Interviewer: The binder covers a largely helical face of small ribosomal subunit protein bS20, where nonpolar and aromatic patches lie among lysines, arginines and glutamines.

The target is: MANIKSAKKRISVIEKKTALNRVRKSQIKTAIRRFEDAVAAGNREDAVAKFQYAQKRIYQVASKGTIHKNAAARKVAKLAQKLNGMNA

The starting minibinder, 66 residues long, is: SEEARLRMEIRMAITREMARRFGPPRVIPYYRPGRRGPEIDVVDASPEARAEVRRLFREFLRRYRQ

How do they meet?

Designer: The binder's first helix lies across the target's Tyr59 and Lys69, while its first strand and nearby loops cover a patch around Phe51 and Ala80. All structures and binding effects here are inferred by computation, not observed.

Interviewer: What does Tyr31Val do to the starting design?

Designer: It brings a large predicted loss. Tyr31, on the binder's first strand, rests against target Tyr59, and with valine the binder has no reliable placement. A short side chain probably cannot replace that contact between rings.

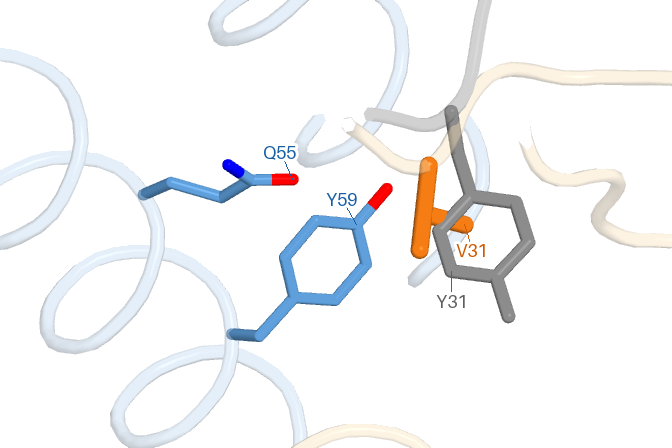
Tyr31Val near target Gln55 and Tyr59, with the old side chain gray, the new one orange and target residues blue. In every panel, a dashed line is a polar contact in that particular model; only those that persist from model to model count as bonds in the text.

Interviewer: And Ser1Leu/Glu3Tyr/Met8Leu?

Designer: Predicted affinity is lower. In the starting design, Ser1 makes backbone hydrogen bonds to target Ala62 and Ser63, Glu3 touches Lys69, and Met8 lies against Tyr59 and Gln60. The variant's pose is uncertain, so I cannot say which change matters.

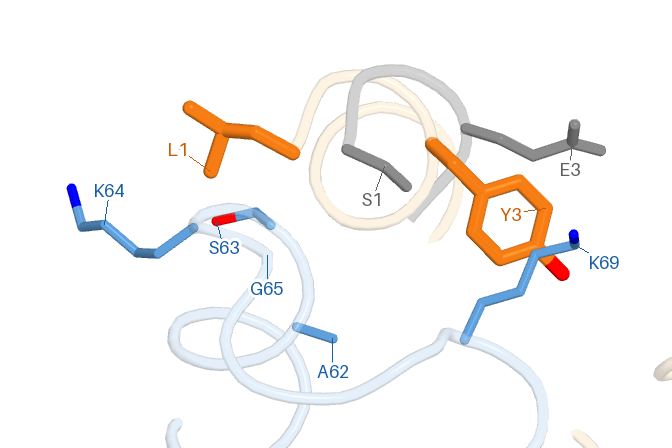
Ser1Leu/Glu3Tyr overlaid on the earlier pose, near target Ala62, Ser63 and Lys69.

Interviewer: How does Ile28Val/Tyr30Ala/Pro33Val fare?

Designer: It is far inferior by the score. Binder Ile28 covers target Val48, Phe51 and Gln52; Tyr30 spans Phe51, Val76, Ala77 and Ala80; and Pro33 meets Ala73 and Arg74. Shrinking the first two plausibly strips away nonpolar packing, though no dependable pose emerges to show it.

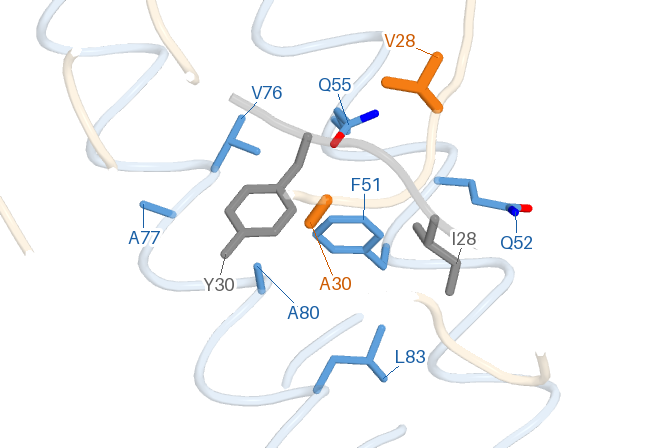
Ile28Val/Tyr30Ala with target Phe51, Gln52, Val76 and Ala80.

Interviewer: What about Arg7Met, in the first helix?

Designer: That is a large predicted gain, and the variant becomes the current lead. Binder Arg7 holds a positive charge near the target's positive Lys69. Methionine is neutral and flexible, and settles against both Lys69 and Tyr59, while binder Glu3 gains a salt bridge to Lys69. Relief of repulsion and added packing probably both contribute.

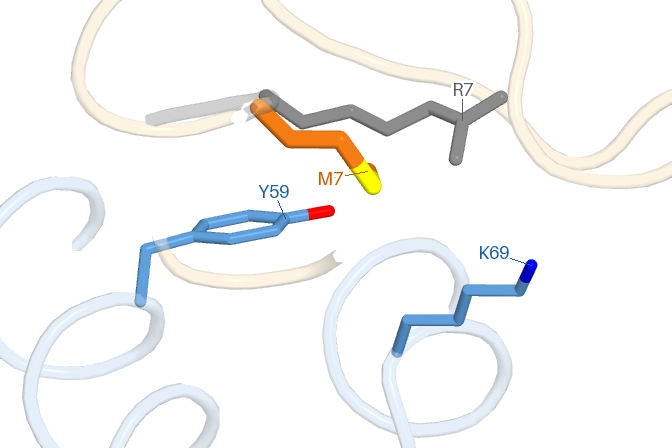
Arg7Met with target Tyr59 and Lys69.

Interviewer: On that background, what comes of Arg11Leu/Asp44Asn/Arg63Glu?

Designer: Predicted affinity is much lower. In the current lead, Arg11 touches target Gln55, and Asp44 forms a salt bridge with target Arg44 and hydrogen bonds with Asn84 and Asn87. Arg63, in the binder's second helix, has no stable contact. Asparagine gives up the charge for that bridge, but without a trustworthy pose the cause stays open.

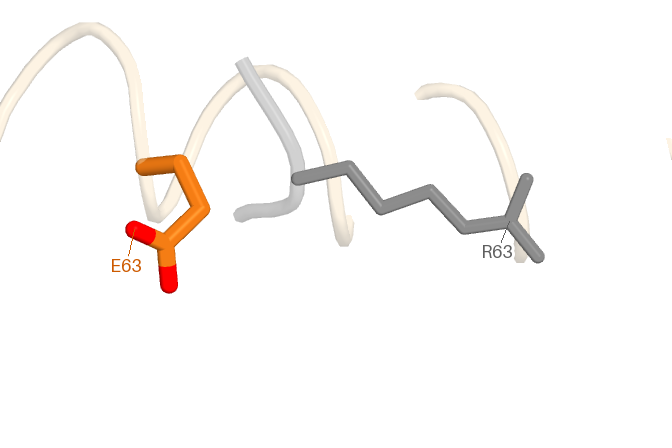
Arg63Glu overlaid on the earlier pose, with no target residue close enough to draw.

Interviewer: And Val43Ile alone?

Designer: Predicted affinity is essentially unchanged, so the current lead stays. Valine in this binder loop already touches target Phe51 and Leu83. Isoleucine's extra carbon brings Ala80 within reach, but binder Tyr30 loses Ala77, which may offset it.

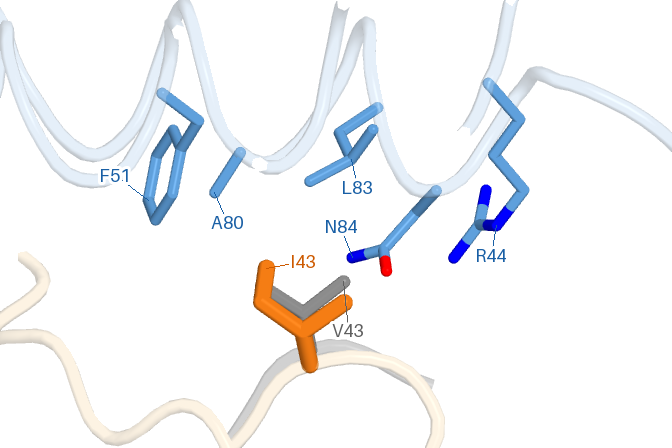
Val43Ile with target Phe51, Ala80 and Leu83.

Interviewer: What if the step is Arg5Gly/Val43Ile/Asp44Asn?

Designer: That is superior by the score, and all three changes carry forward. Binder Ile43 again adds target Ala80. Asn44 hydrogen-bonds to target Asn84 but gives up the salt bridge and the Asn87 contacts, and position 5 only grazes Ser63 either way. Removing an arginine may suit so basic a target, but the contacts do not clearly explain the gain.

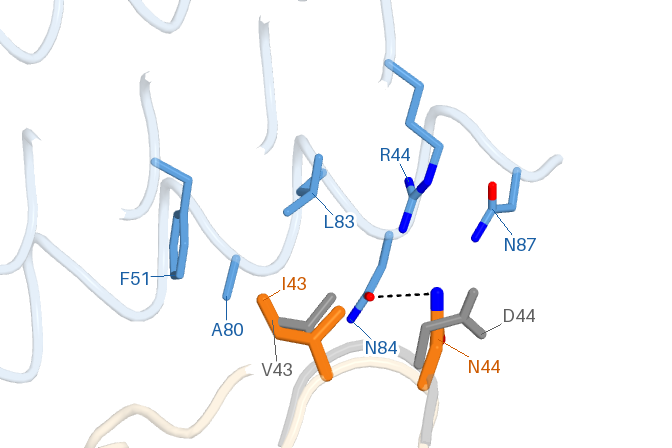
Val43Ile/Asp44Asn with target Arg44, Phe51, Ala80 and Asn84.

Interviewer: How about Ser1Asp/Arg11Ala/Asn44Asp?

Designer: The predicted loss is large. These binder positions supply the backbone bonds to target Ala62 and Ser63, the packing against Gln55 and the bond to Asn84, respectively. Alanine may be too short to reach Gln55, but the variant cannot be placed with confidence, and no change is isolated.

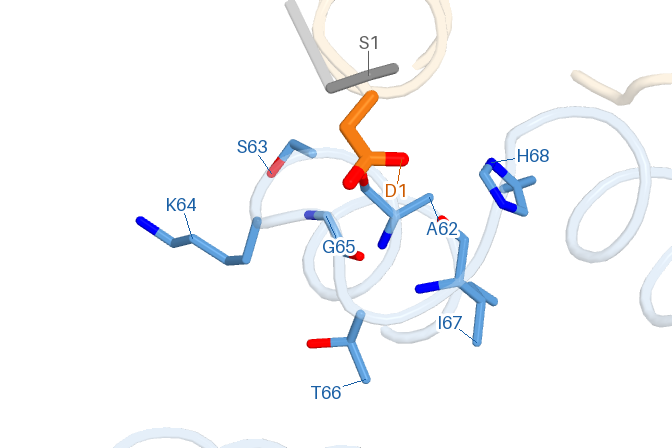
Ser1Asp overlaid on the earlier pose, near target Ala62, Ser63 and Lys64.

Interviewer: And Arg11Leu/Met12Glu/Glu48Ala?

Designer: By the score it is far inferior. Of these binder residues, only Arg11 has a steady partner, target Gln55. Glutamate at 12 puts a charge where the first helix was nonpolar, which might matter, but the pose is too uncertain to tell.

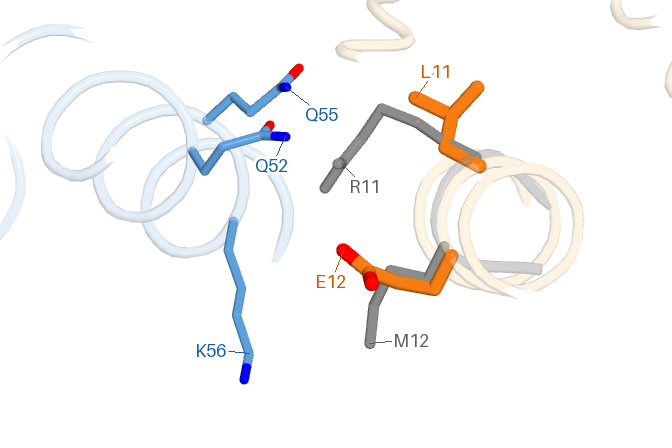
Arg11Leu/Met12Glu overlaid on the earlier pose, near target Gln52, Gln55 and Lys56.

Interviewer: What does Glu2His/Arg11Leu/Pro25Gly give?

Designer: Predicted affinity is higher, making this the current lead. Binder Leu11 keeps the contact with target Gln55, Gly25 brushes Val48, and position 2 still has no steady partner. Elsewhere, binder Met12 now meets Lys56, and Tyr31 gains a backbone hydrogen bond to Gln55. Leucine offers packing without positive charge, but it also appears in two large predicted losses, so its value seems to depend on the changes around it.

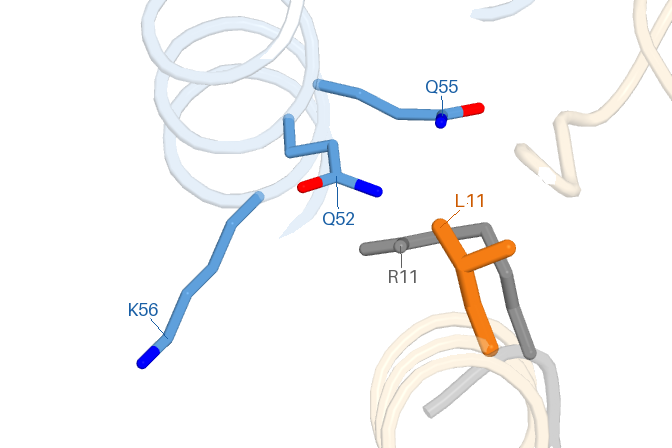
Arg11Leu with target Gln52, Gln55 and Lys56.

Interviewer: Where does Met8Tyr/Arg32Lys/Pro38Leu land?

Designer: It is a predicted loss. Binder Tyr8 keeps target Tyr59 and Gln60, adding Lys56 and a hydrogen bond to Gln60. However, Met7 and Met12 lose their packing, perhaps displaced by the bulky ring. On the binder's second strand, Leu38 holds Lys69 but lets go of Ala73, while position 32 stays marginal. One residue's new contacts can come with losses for its neighbours.

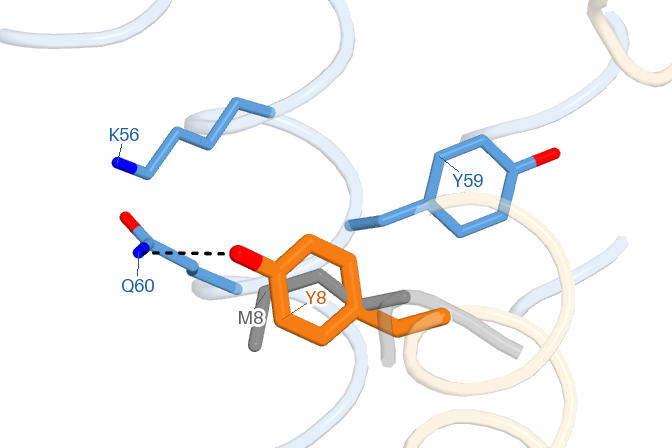
Met8Tyr with target Lys56, Tyr59 and Gln60.

Interviewer: And Ile28Phe/Tyr30Ser/Pro38Met?

Designer: Predicted affinity is far lower. Binder Phe28 adds target Leu83 and Met38 adds Asn70, but Ser30 only skims the surface where tyrosine sits against Phe51, Val76 and Ala80. Binder Ile43 also loses Phe51, and Tyr31 its bond to Gln55. The missing ring is a likely cause, although both steps that remove it include other changes.

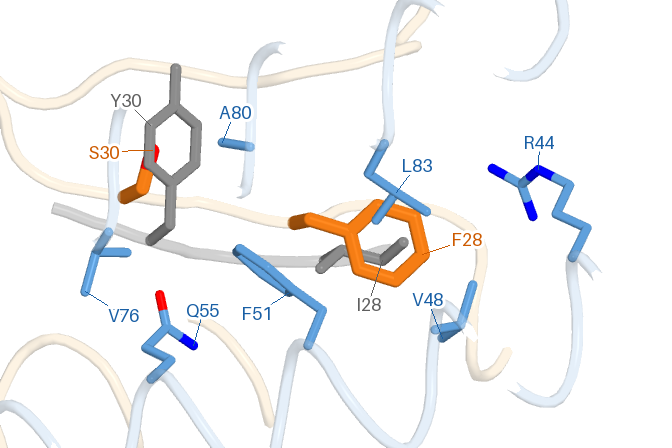
Ile28Phe/Tyr30Ser with target Val48, Phe51, Val76, Ala80 and Leu83.

Interviewer: What happens with Thr15Gln?

Designer: It is about level by the score and is not kept. Threonine, in the binder's first helix, scarcely reaches target Gln52. The longer glutamine rests against it, but that contact apparently adds little.

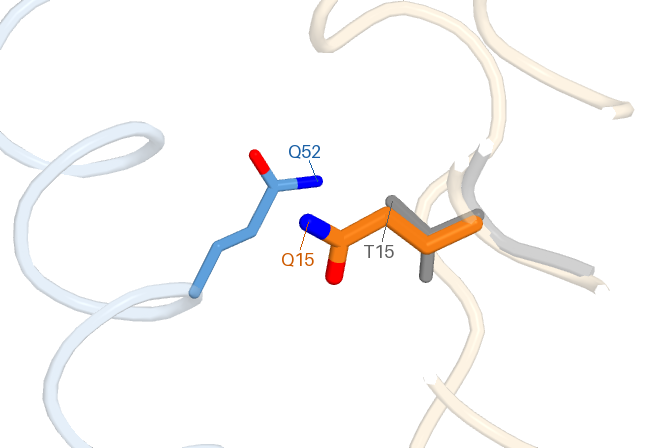
Thr15Gln with target Gln52.

Interviewer: How does Glu3Met/Arg32Ile/Asn44Arg compare?

Designer: It is inferior by the score. Binder Met3 still touches target Lys69 but cannot form the salt bridge, and position 32 remains peripheral. The new arginine hydrogen-bonds to target Asn84 and Met86, where the current lead's asparagine makes only faint contact, yet it sits near the target's own Arg44. Binder Ile43 also loses Phe51. Poorer charge pairing at both sites may outweigh the new bonds.

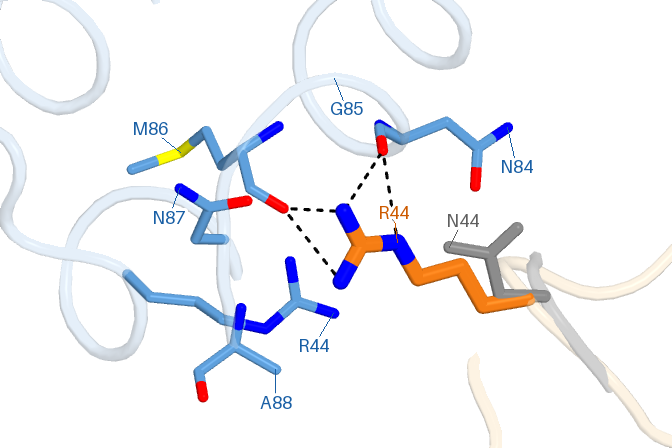
Asn44Arg with target Arg44, Asn84 and Met86.

Interviewer: And Met7Trp?

Designer: A predicted loss follows. Binder Met7 nestles against target Tyr59 and Lys69, whereas tryptophan finds no lasting contact, and Glu3 loses its packing against Lys69. The large, rigid ring probably fits poorly where a flexible chain can adapt.

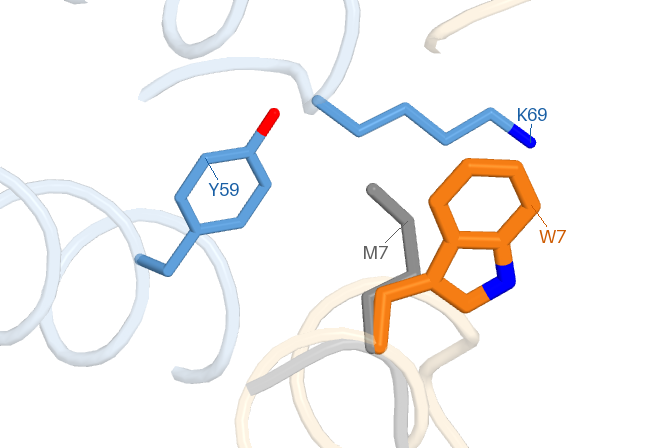
Met7Trp with target Tyr59 and Lys69.

Interviewer: What about Ala4Thr/Leu11Pro/Gly37Gln?

Designer: Predicted affinity is lower. Binder position 4 moves from target Ala62 and Ser63 to Lys69, and position 11 from Gln55 to Tyr59, while loop position 37 stays marginal. Some contacts appear elsewhere, but Ser1 loses its backbone bonds. This suggests a shifted first helix, plausibly because proline interrupts helical hydrogen bonding or threonine crowds alanine's spot.

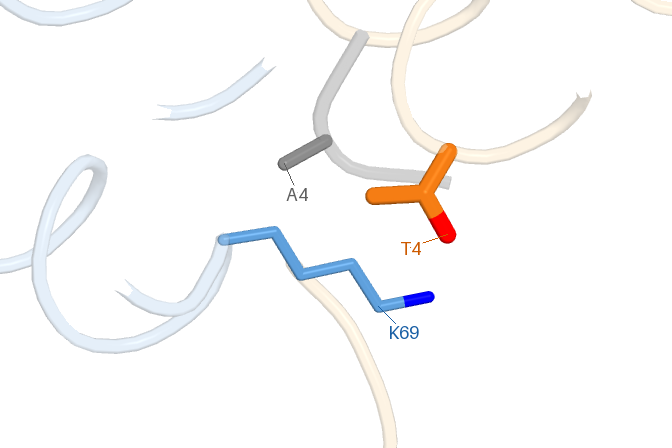
Ala4Thr near target Lys69, with the old binder overlaid on the new pose.

Interviewer: Which design is best overall?

Designer: The one carrying Glu2His/Arg5Gly/Arg7Met/Arg11Leu/Pro25Gly/Val43Ile/Asp44Asn. Its predicted affinity is far higher than the starting design's, and its interface is modelled with confidence.

Its sequence is: SHEAGLMMEILMAITREMARRFGPGRVIPYYRPGRRGPEIDVINASPEARAEVRRLFREFLRRYRQ

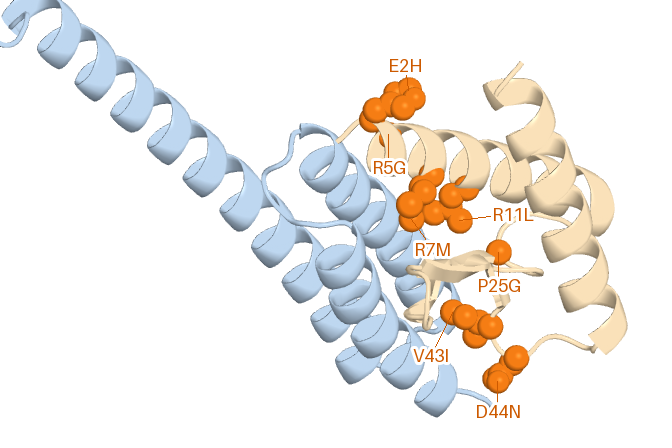
The whole final complex, with the target pale blue, the binder pale orange and side chains that differ from the start as orange spheres.

Interviewer: So what does this target want from a binder?

Designer: The predictions most clearly favor a flexible, neutral methionine at binder position 7, against target Tyr59 and Lys69, and an aromatic tyrosine at 31, also against Tyr59. Single changes support both.

With less certainty, they favor an acidic residue at 3 to pair with Lys69, a small one at 4, methionines at 8 and 12, and an intact first helix that lets Ser1 make its backbone bonds. Leucine can serve at 11, depending on context. Around target Phe51, they favor the ring of binder Tyr30 flanked by branched nonpolar side chains at 28 and 43, with Pro33 and Pro38 covering target Ala73.

They argue against positive charge beside the target's Lys69 or Arg44, bulky rings at binder positions 7 and perhaps 8, proline within the first helix, and small replacements for Tyr30 or Tyr31.